Mutating a nanobody against a DUF6894 domain protein

The surface covered by the binder ran from a helical face of the target across the neighbouring strands and loops. The target was a DUF6894 domain-containing protein from Bradyrhizobium, possibly just one domain of it, and the binder was a 120-residue nanobody.

Target sequence: MPRYFFDLLEGDILAVDEEGLELSSLRAVQAGAAKSLADMARDAVHSFPPATGQHNMAIEVRDVCGPLMQVKFSFEVERLRA

Starting nanobody: QVQLQESGGGLVQAGGSLRLSCAASGSFSNVYRMGWYRQAPGKQRELVAAIGYVGSTSYANSVKGRFTISRDNAANTVYLQMNSLKPEDTAVYYCNVLALLRSGNMEYYWGQGTQVTVSS

Folding the sequences together gives this model.
């Protein structure tokens, strides 16, 4: 089975997965990653009320040949009145 | 499934120190983000510190220089060394992890919390 590596990007902070996991399919990763990132964002908003601008998190999936896909979560706060 | 076991809370005088521990166990491939949140009575839960698998760290501004997060990857355990404690640090502290399960699913888990009380 192929071995995949799952890095977490949280703003400018990268948490590298050096061990990886052998999987036959990446389908569960997409849904689970999206749900997990959404939960992290909800908790971060409660902890650090968002300033204006863009806020980004992602799971990047790599194999031995390099990056394959990213599951991204982002939101933007734009102030429309001064 | 992932279980989190927290320990190390308690009552301490201002200026004192405590060390929190949280061990992850269960059916997972990797626990690649571990962290601590806290919630004081009548306040919102807030991130205190987080650490990635290779040791990248993030701290709330209110604890920088006083708290240190670390992890033991072999034991899947995260630690929070809390020095120079203040009454404002009084809260329930929750361990939190992002785990990669063997199915390839990613799950976000919470501990049950441990009370830290700092008296003046």
């Amino acid at each position: 089975m192929p071995r995949y590596f799952f890095d977490l990007l949280e703003g400018d902070i990268l948490a590298v997965d050096e061990e990886g996991l052998e999987l036959s399919s990446l389908r569960a990763v997409q849904a689970g990653a999206a749900k997990s990132l959404a939960d992290m964002a909800r908790d971060a908003v409660h902890s650090f009320p968002p300033a204006t601008g863009q806020h980004n998190m992602a799971i990047e999936v790599r194999d031995v040949c390099g990056p394959l896909m990213q599951v991204k979560f982002s939101f933007e706060v734009e102030r429309l009145r001064a | 499934q992932v279980q989190l076991q927290e320990s190390g809370g308690g009552l301490v005088q201002a200026g004192g120190s405590l060390r929190l521990s949280c061990a992850a166990s269960g059916s997972f491939s990797n626990v690649y983000r571990m962290g601590w949140y806290r919630q004081a009575p009548g306040k919102q839960r807030e991130l205190v510190a987080a650490i990635g698998y290779v040791g990248s760290t993030s701290y709330a501004n209110s604890v920088k220089g006083r708290f240190t997060i670390s992890r033991d990857n072999a034991a899947n355990t995260v630690y929070l060394q809390m020095n120079s404690l203040k009454p404002e640090d009084t809260a329930v502290y929750y361990c939190n992890v992002l785990a990669l399960l063997r199915s390839g699913n990613m799950e976000y888990y919470w501990g049950q919390g441990t009370q830290v009380t700092v008296s003046s």

All structures and outcomes here were computed, so every change in binding is a prediction rather than a measurement. Residues are numbered sequentially along each chain, not by an antibody scheme, and mutations are always in the nanobody. Each variant was built on the reference, meaning the best design so far, and compared with it. The first reference was the starting nanobody, which could not be placed reliably on the target.

1. S56->G + G104->T removed a small side chain from CDR2 and added a branched one to CDR3. Neither original residue had known partners. Predicted affinity was lower, and the pair was dropped. The placement remained uncertain, so contacts offered no explanation, and the two effects could not be separated.

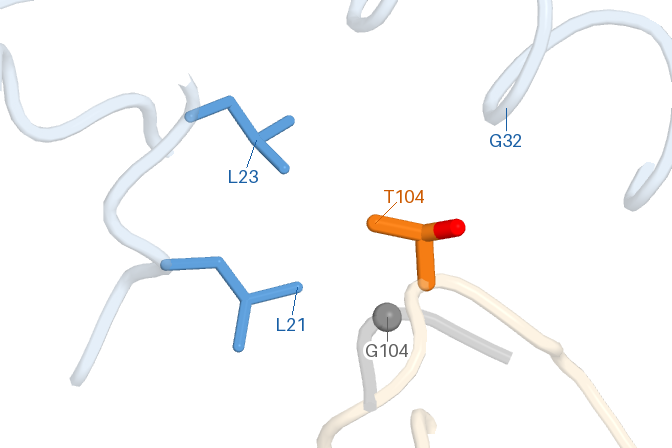
G104->T near target L21, L23 and G32, with the old binder laid onto the new pose; in close-ups the old side chain is gray, the new one orange and the target's residues blue. Each close-up shows one of several predicted models, with close polar atoms joined by dashes; the description keeps to bonds found in a majority of the models.

2. N105->R exchanged a neutral CDR3 amide, whose contacts were unknown, for a long, positive side chain. Predicted binding was essentially unchanged, and the reference stayed. Arginine can pair with acidic residues, but the added charge did not settle the nanobody on the target.

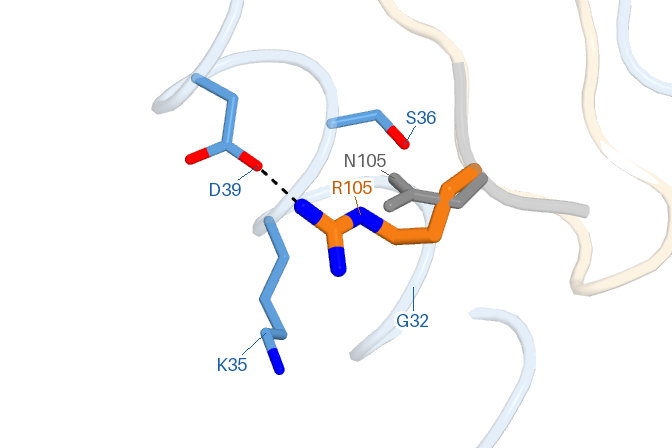
N105->R with target G32, K35, S36 and D39, the old binder laid onto the new pose.

3. E107->S took a negative charge out of CDR3, again at a residue without established partners. Predicted affinity stayed about level, and the mutation was not kept. The binding mode was still unresolved, and losing this charge apparently mattered little in that background.

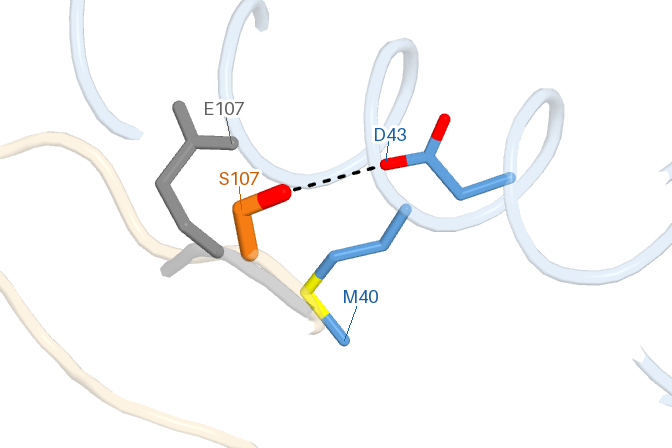
E107->S with target M40 and D43, the old binder laid onto the new pose.

4. N105->Q lengthened the unplaced CDR3 asparagine by one carbon while preserving its amide. The variant was expected to bind about as well as the reference and was set aside. No dependable placement emerged. With arginine also neutral, position 105 seemed insensitive to length and charge at this stage.

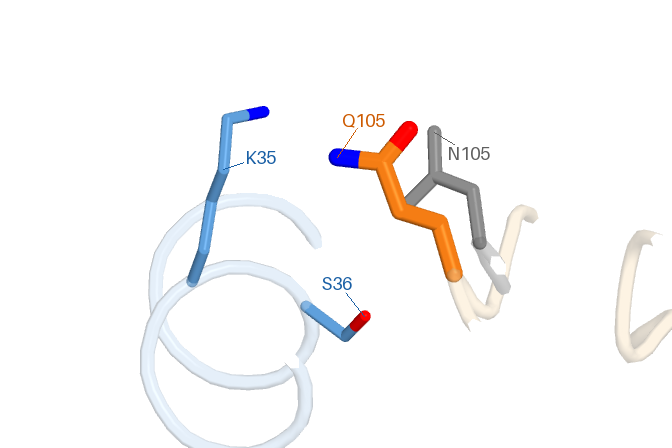
N105->Q with target K35 and S36, the old binder laid onto the new pose.

5. S58->L replaced a polar CDR2 serine, which had no assignable contacts, with a larger hydrophobic residue. There was no appreciable change in predicted binding, so serine remained. Leucine helps when it can bury itself against a partner, and the still uncertain model gave no evidence of that.

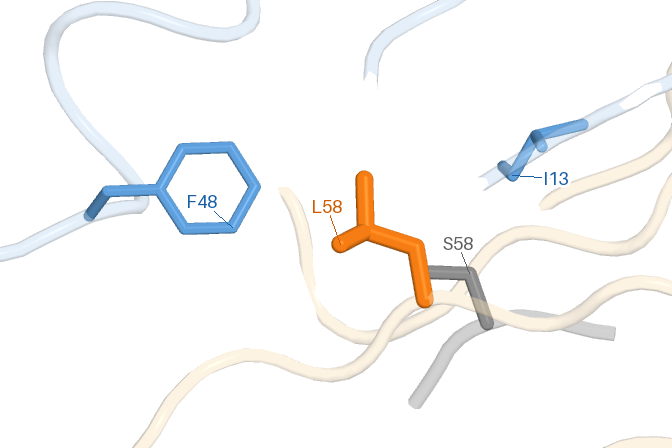
S58->L with target I13 and F48.

6. L100->A cut a CDR3 leucine of unknown contacts back to a methyl group. This variant was expected to be a weaker binder and was discarded. Neither model showed reliably what the position touched, although the result suggested that the leucine's hydrophobic bulk was useful.

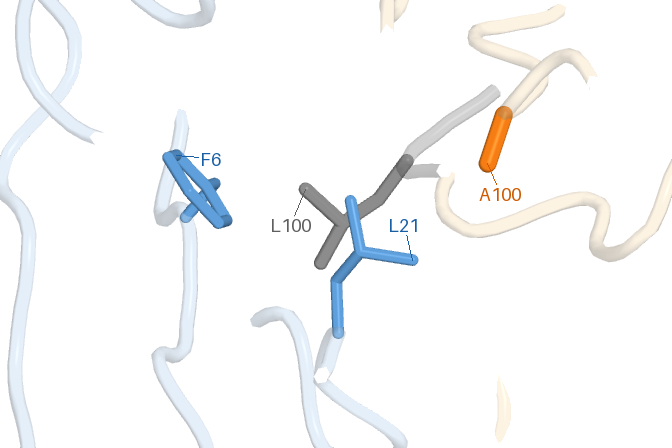
L100->A with target F6 and L21.

7. S29->R put a long, charged side chain in CDR1, in place of a serine whose partners were undetermined. Predicted binding was reduced, and serine was retained. The variant could not be positioned with confidence either, so poor tolerance of a large residue here was only a possibility.

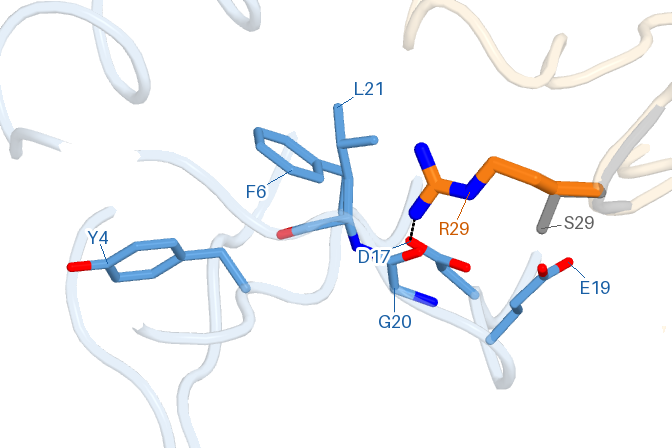
S29->R with target Y4, F6, D17, E19, G20 and L21, the old binder laid onto the new pose.

8. G52->I gave a branched hydrophobic side chain to a CDR2 glycine with no defined contacts. Predicted affinity was far higher, and this variant became the reference. The nanobody now had a well-defined position, with I52 resting against target E10 and I13, both on strands. Isoleucine probably filled space that glycine left empty, meeting I13 and the nonpolar stem of E10. It may also have stiffened CDR2.

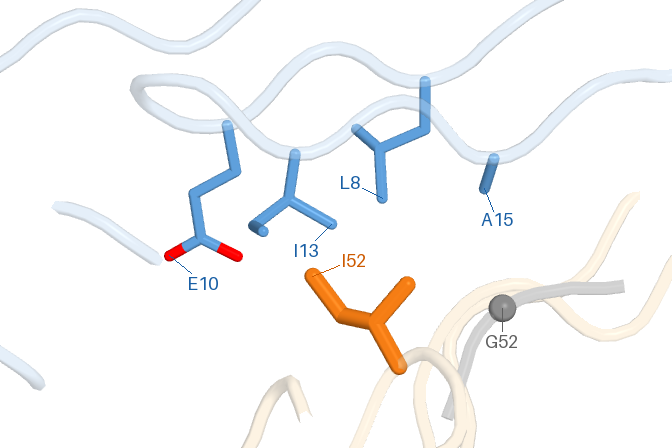
G52->I with target L8, E10, I13 and A15.

9. I52->A + G104->R shortened the isoleucine lying against target E10 and I13 and enlarged a CDR3 glycine that grazed target L21, L23 and V29. Predicted binding was greatly reduced, and both mutations were rejected. The defined placement disappeared. Alanine may have been too short to reach the strands, and arginine may have crowded a hydrophobic patch, but either could have caused the loss.

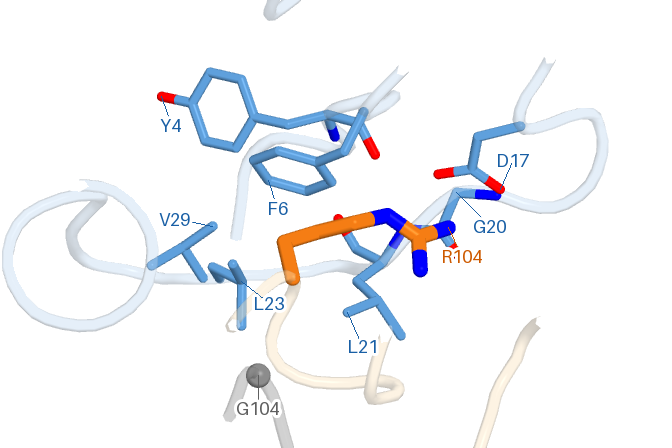
G104->R with target Y4, F6, D17, G20, L21, L23 and V29, the variant laid onto the earlier design's pose.

10. S29->W introduced the largest aromatic side chain where the CDR1 serine sat against L21 in a target loop. The modelled interface deteriorated sharply, and the reference was kept. No reliable complex remained. Arginine and tryptophan differ in chemistry but share bulk, so their results together suggested limited room at position 29.

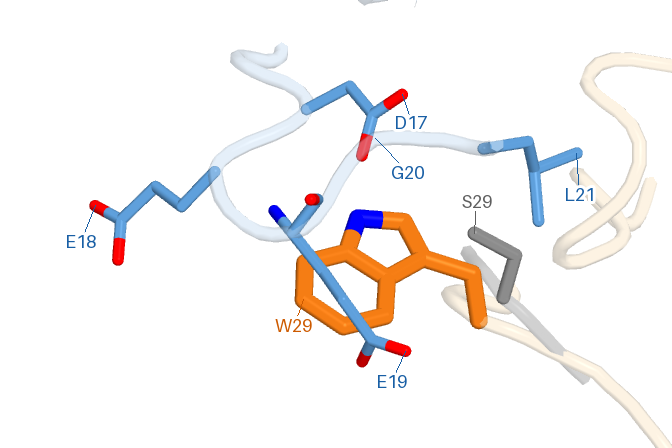
S29->W with target D17, E18, E19, G20 and L21, the variant laid onto the earlier design's pose.

11. I52->T + L100->T placed threonine at two hydrophobic contacts: I52 lay against target E10 and I13, and L100 against target F6 and L21. The variant was expected to be a much weaker binder and was not carried forward. Its position on the target became uncertain. Threonine is branched but smaller and more polar than either residue, so it probably covered these surfaces poorly. That agreed with variants 6 and 8, although the cost could not be divided between the mutations.

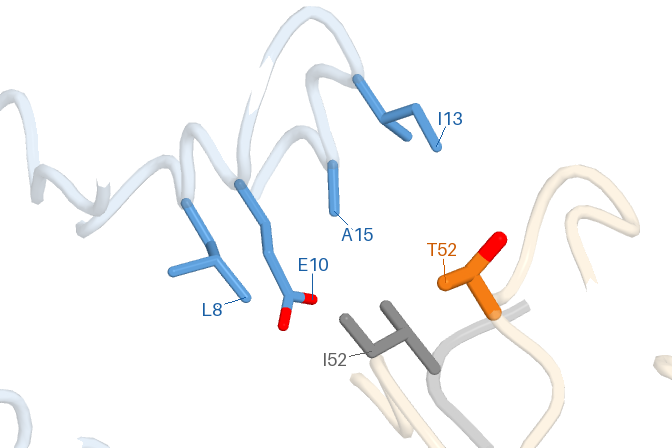
I52->T with target L8, E10, I13 and A15.

12. N30->H substituted an imidazole ring for a CDR1 asparagine that only brushed V16 and D17 in a target loop. Predicted affinity was lower, so asparagine stayed. H30 did make firmer contact with target D17, which left the decline unexplained by the contacts. Closer contact did not by itself make a better design.

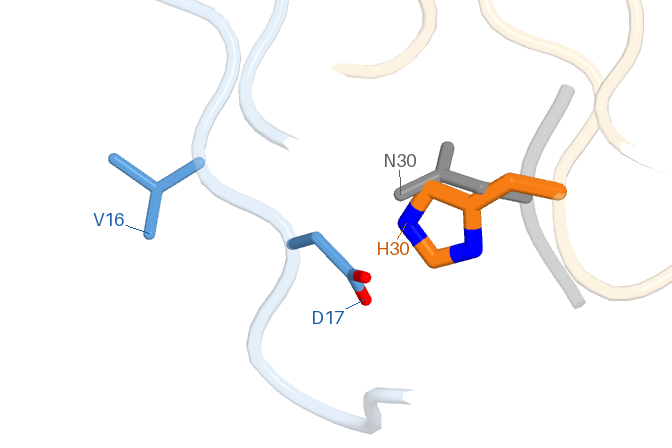
N30->H with target V16 and D17.

13. Y59->L changed a CDR2 tyrosine that had no persistent contact with the target. The modelled interface deteriorated greatly, and the mutation was abandoned. L59 made no lasting contact either, but elsewhere binder L98 lost its contact with target L8, and binder Y108 its contact with target S36. The tyrosine may have supported the nanobody's own structure and thereby helped to position the binding loops.

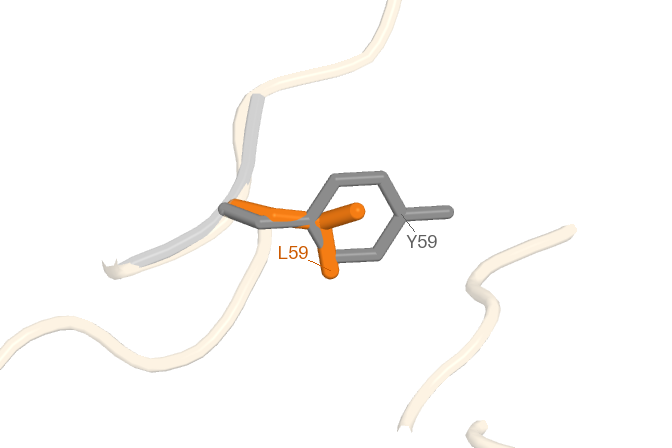
Y59->L with the old binder laid onto the new pose and no target residue close enough to be drawn.

14. N30->I made the CDR1 residue skimming target V16 and D17 hydrophobic and branched. Predicted binding was improved, and the variant, carrying I30 and I52, became the reference. I30 still touched the same residues only lightly, while binder I52 lost its contact with target E10, so the contacts did not account for the gain. Isoleucine may have suited the neighbourhood of V16, or the shape of CDR1, better than the more polar asparagine and histidine.

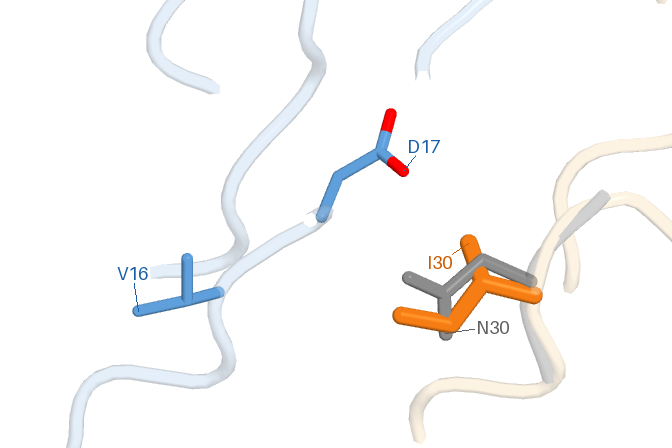
N30->I with target V16 and D17.

15. Y108->D put a short acid in place of a CDR3 tyrosine that lay along target S36, D39, M40 and D43 and hydrogen-bonded to D43. Predicted affinity fell steeply, and tyrosine was retained. The nanobody could no longer be placed reliably. The likely causes were the loss of the ring and its hydroxyl from this helical surface, and repulsion between the new aspartate and target D39 and D43.

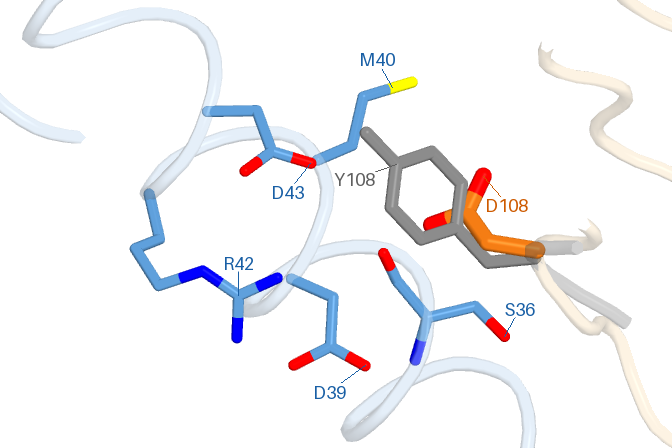
Y108->D with target S36, D39, M40, R42 and D43, the variant laid onto the earlier design's pose.

16. Y53->W + Y108->W enlarged two tyrosines. Y53 in CDR2 had marginal contact with target A15 and V16, while Y108 covered target S36, D39, M40 and D43 and hydrogen-bonded to the last. A far weaker binder was predicted, and the reference stood. The binding mode was again unresolved. Tryptophan is wider and lacks the hydroxyl, so it may have fitted poorly at 108, but the mutation at 53 could equally have been responsible.

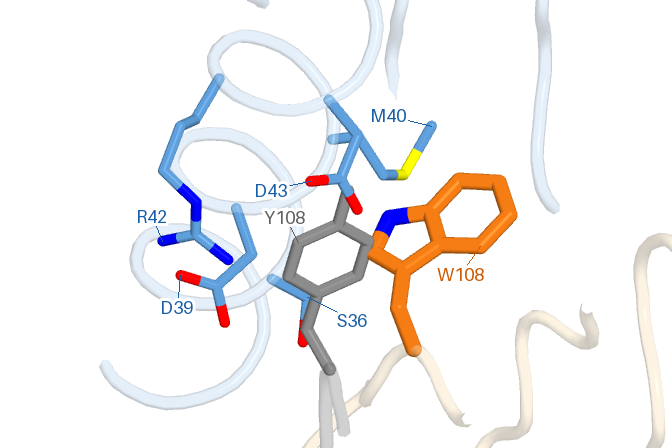
Y108->W with target S36, D39, M40, R42 and D43.

17. Y53->K + E107->I placed a flexible positive residue at the CDR2 position bordering target A15 and V16, and a hydrophobic one at the CDR3 glutamate that grazed target S36. The modelled interface improved, and both mutations entered the reference. K53 formed a hydrogen bond to the backbone of target L14, I107 remained in light contact with target S36, and binder I52 regained target E10. The new bond may have helped, as may a more positive net charge facing an acidic surface. Neither mutation was tested alone, so the credit belonged to the pair.

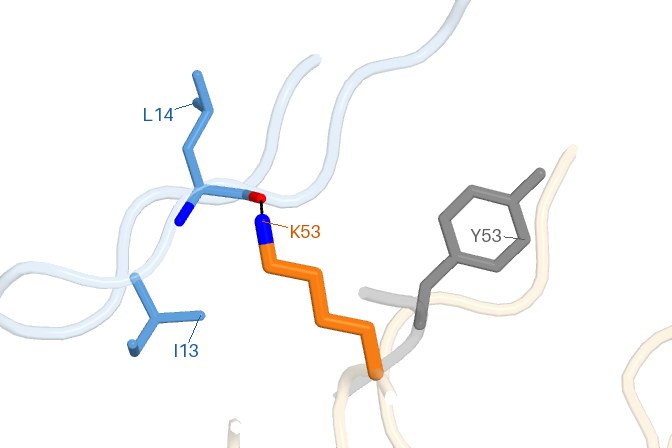
Y53->K with target I13 and L14, the old binder laid onto the new pose.

18. G104->L added a hydrophobic side chain to the CDR3 glycine at the edge of target L21, L23 and V29. Predicted binding was severely reduced, and glycine stayed. The complex lost its defined arrangement, even though leucine matched the chemistry of those neighbours. There was probably too little room, or the loop needed a backbone shape that glycine adopts most easily. Both readings also fitted the paired variants carrying threonine or arginine here.

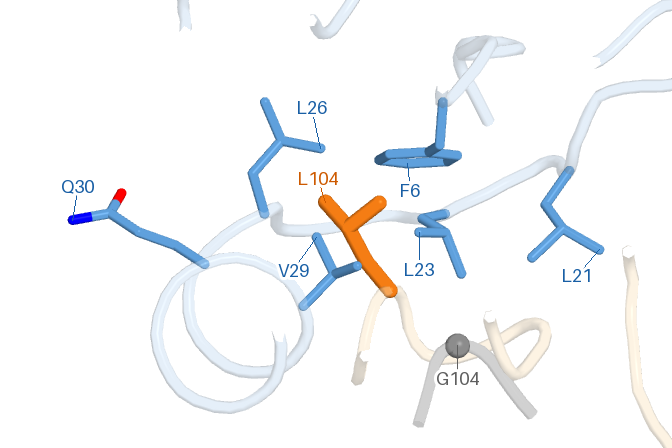
G104->L with target F6, L21, L23, L26, V29 and Q30, the variant laid onto the earlier design's pose.

The best design overall was variant 17, carrying N30->I + G52->I + Y53->K + E107->I. Its predicted affinity was far higher than that of the starting nanobody, and its interface was modelled with confidence.

Final nanobody: QVQLQESGGGLVQAGGSLRLSCAASGSFSIVYRMGWYRQAPGKQRELVAAIIKVGSTSYANSVKGRFTISRDNAANTVYLQMNSLKPEDTAVYYCNVLALLRSGNMIYYWGQGTQVTVSS

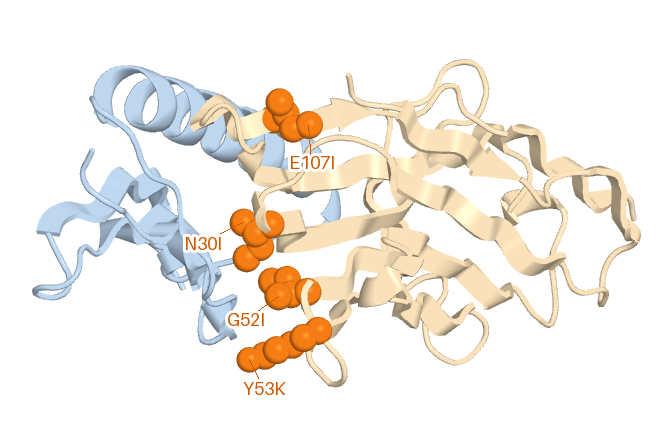
The whole final complex, with the target pale blue, the binder pale orange and the side chains that differ from the start shown as orange spheres.

For this target, the predictions favored nonpolar side chains over the strands and the adjoining hydrophobic surface. The clearest case was binder I52 against target E10 and I13. Binder L100 covered target F6 and L21, and binder Y108 lay along the helical face with its hydrogen bond to target D43. Other contacts were seen but never tested by mutation: binder Y32 met target F6, L8 and I59 and bonded to the F6 backbone, binder L98 met target L8 and M40, and binder M106 met target G32, A33 and I59.

Around these, the final model paired positive residues with the target's acids. Binder R33, R45 and R102, also untested, formed salt bridges with target E10, D43 and E19 respectively, although R45 lay near the like charge of target R42. Framework residues contributed too, with binder Y37 and W110 against target D43. The predictions also favored isoleucine at binder position 30, finally resting on target D17, and K53 together with I107.

What they disfavored in the binder was bulk at 29, a side chain in place of G104, smaller residues at 52 or 100, histidine at 30, an acid at 108, and leucine in place of Y59, which appeared to matter without holding the target directly.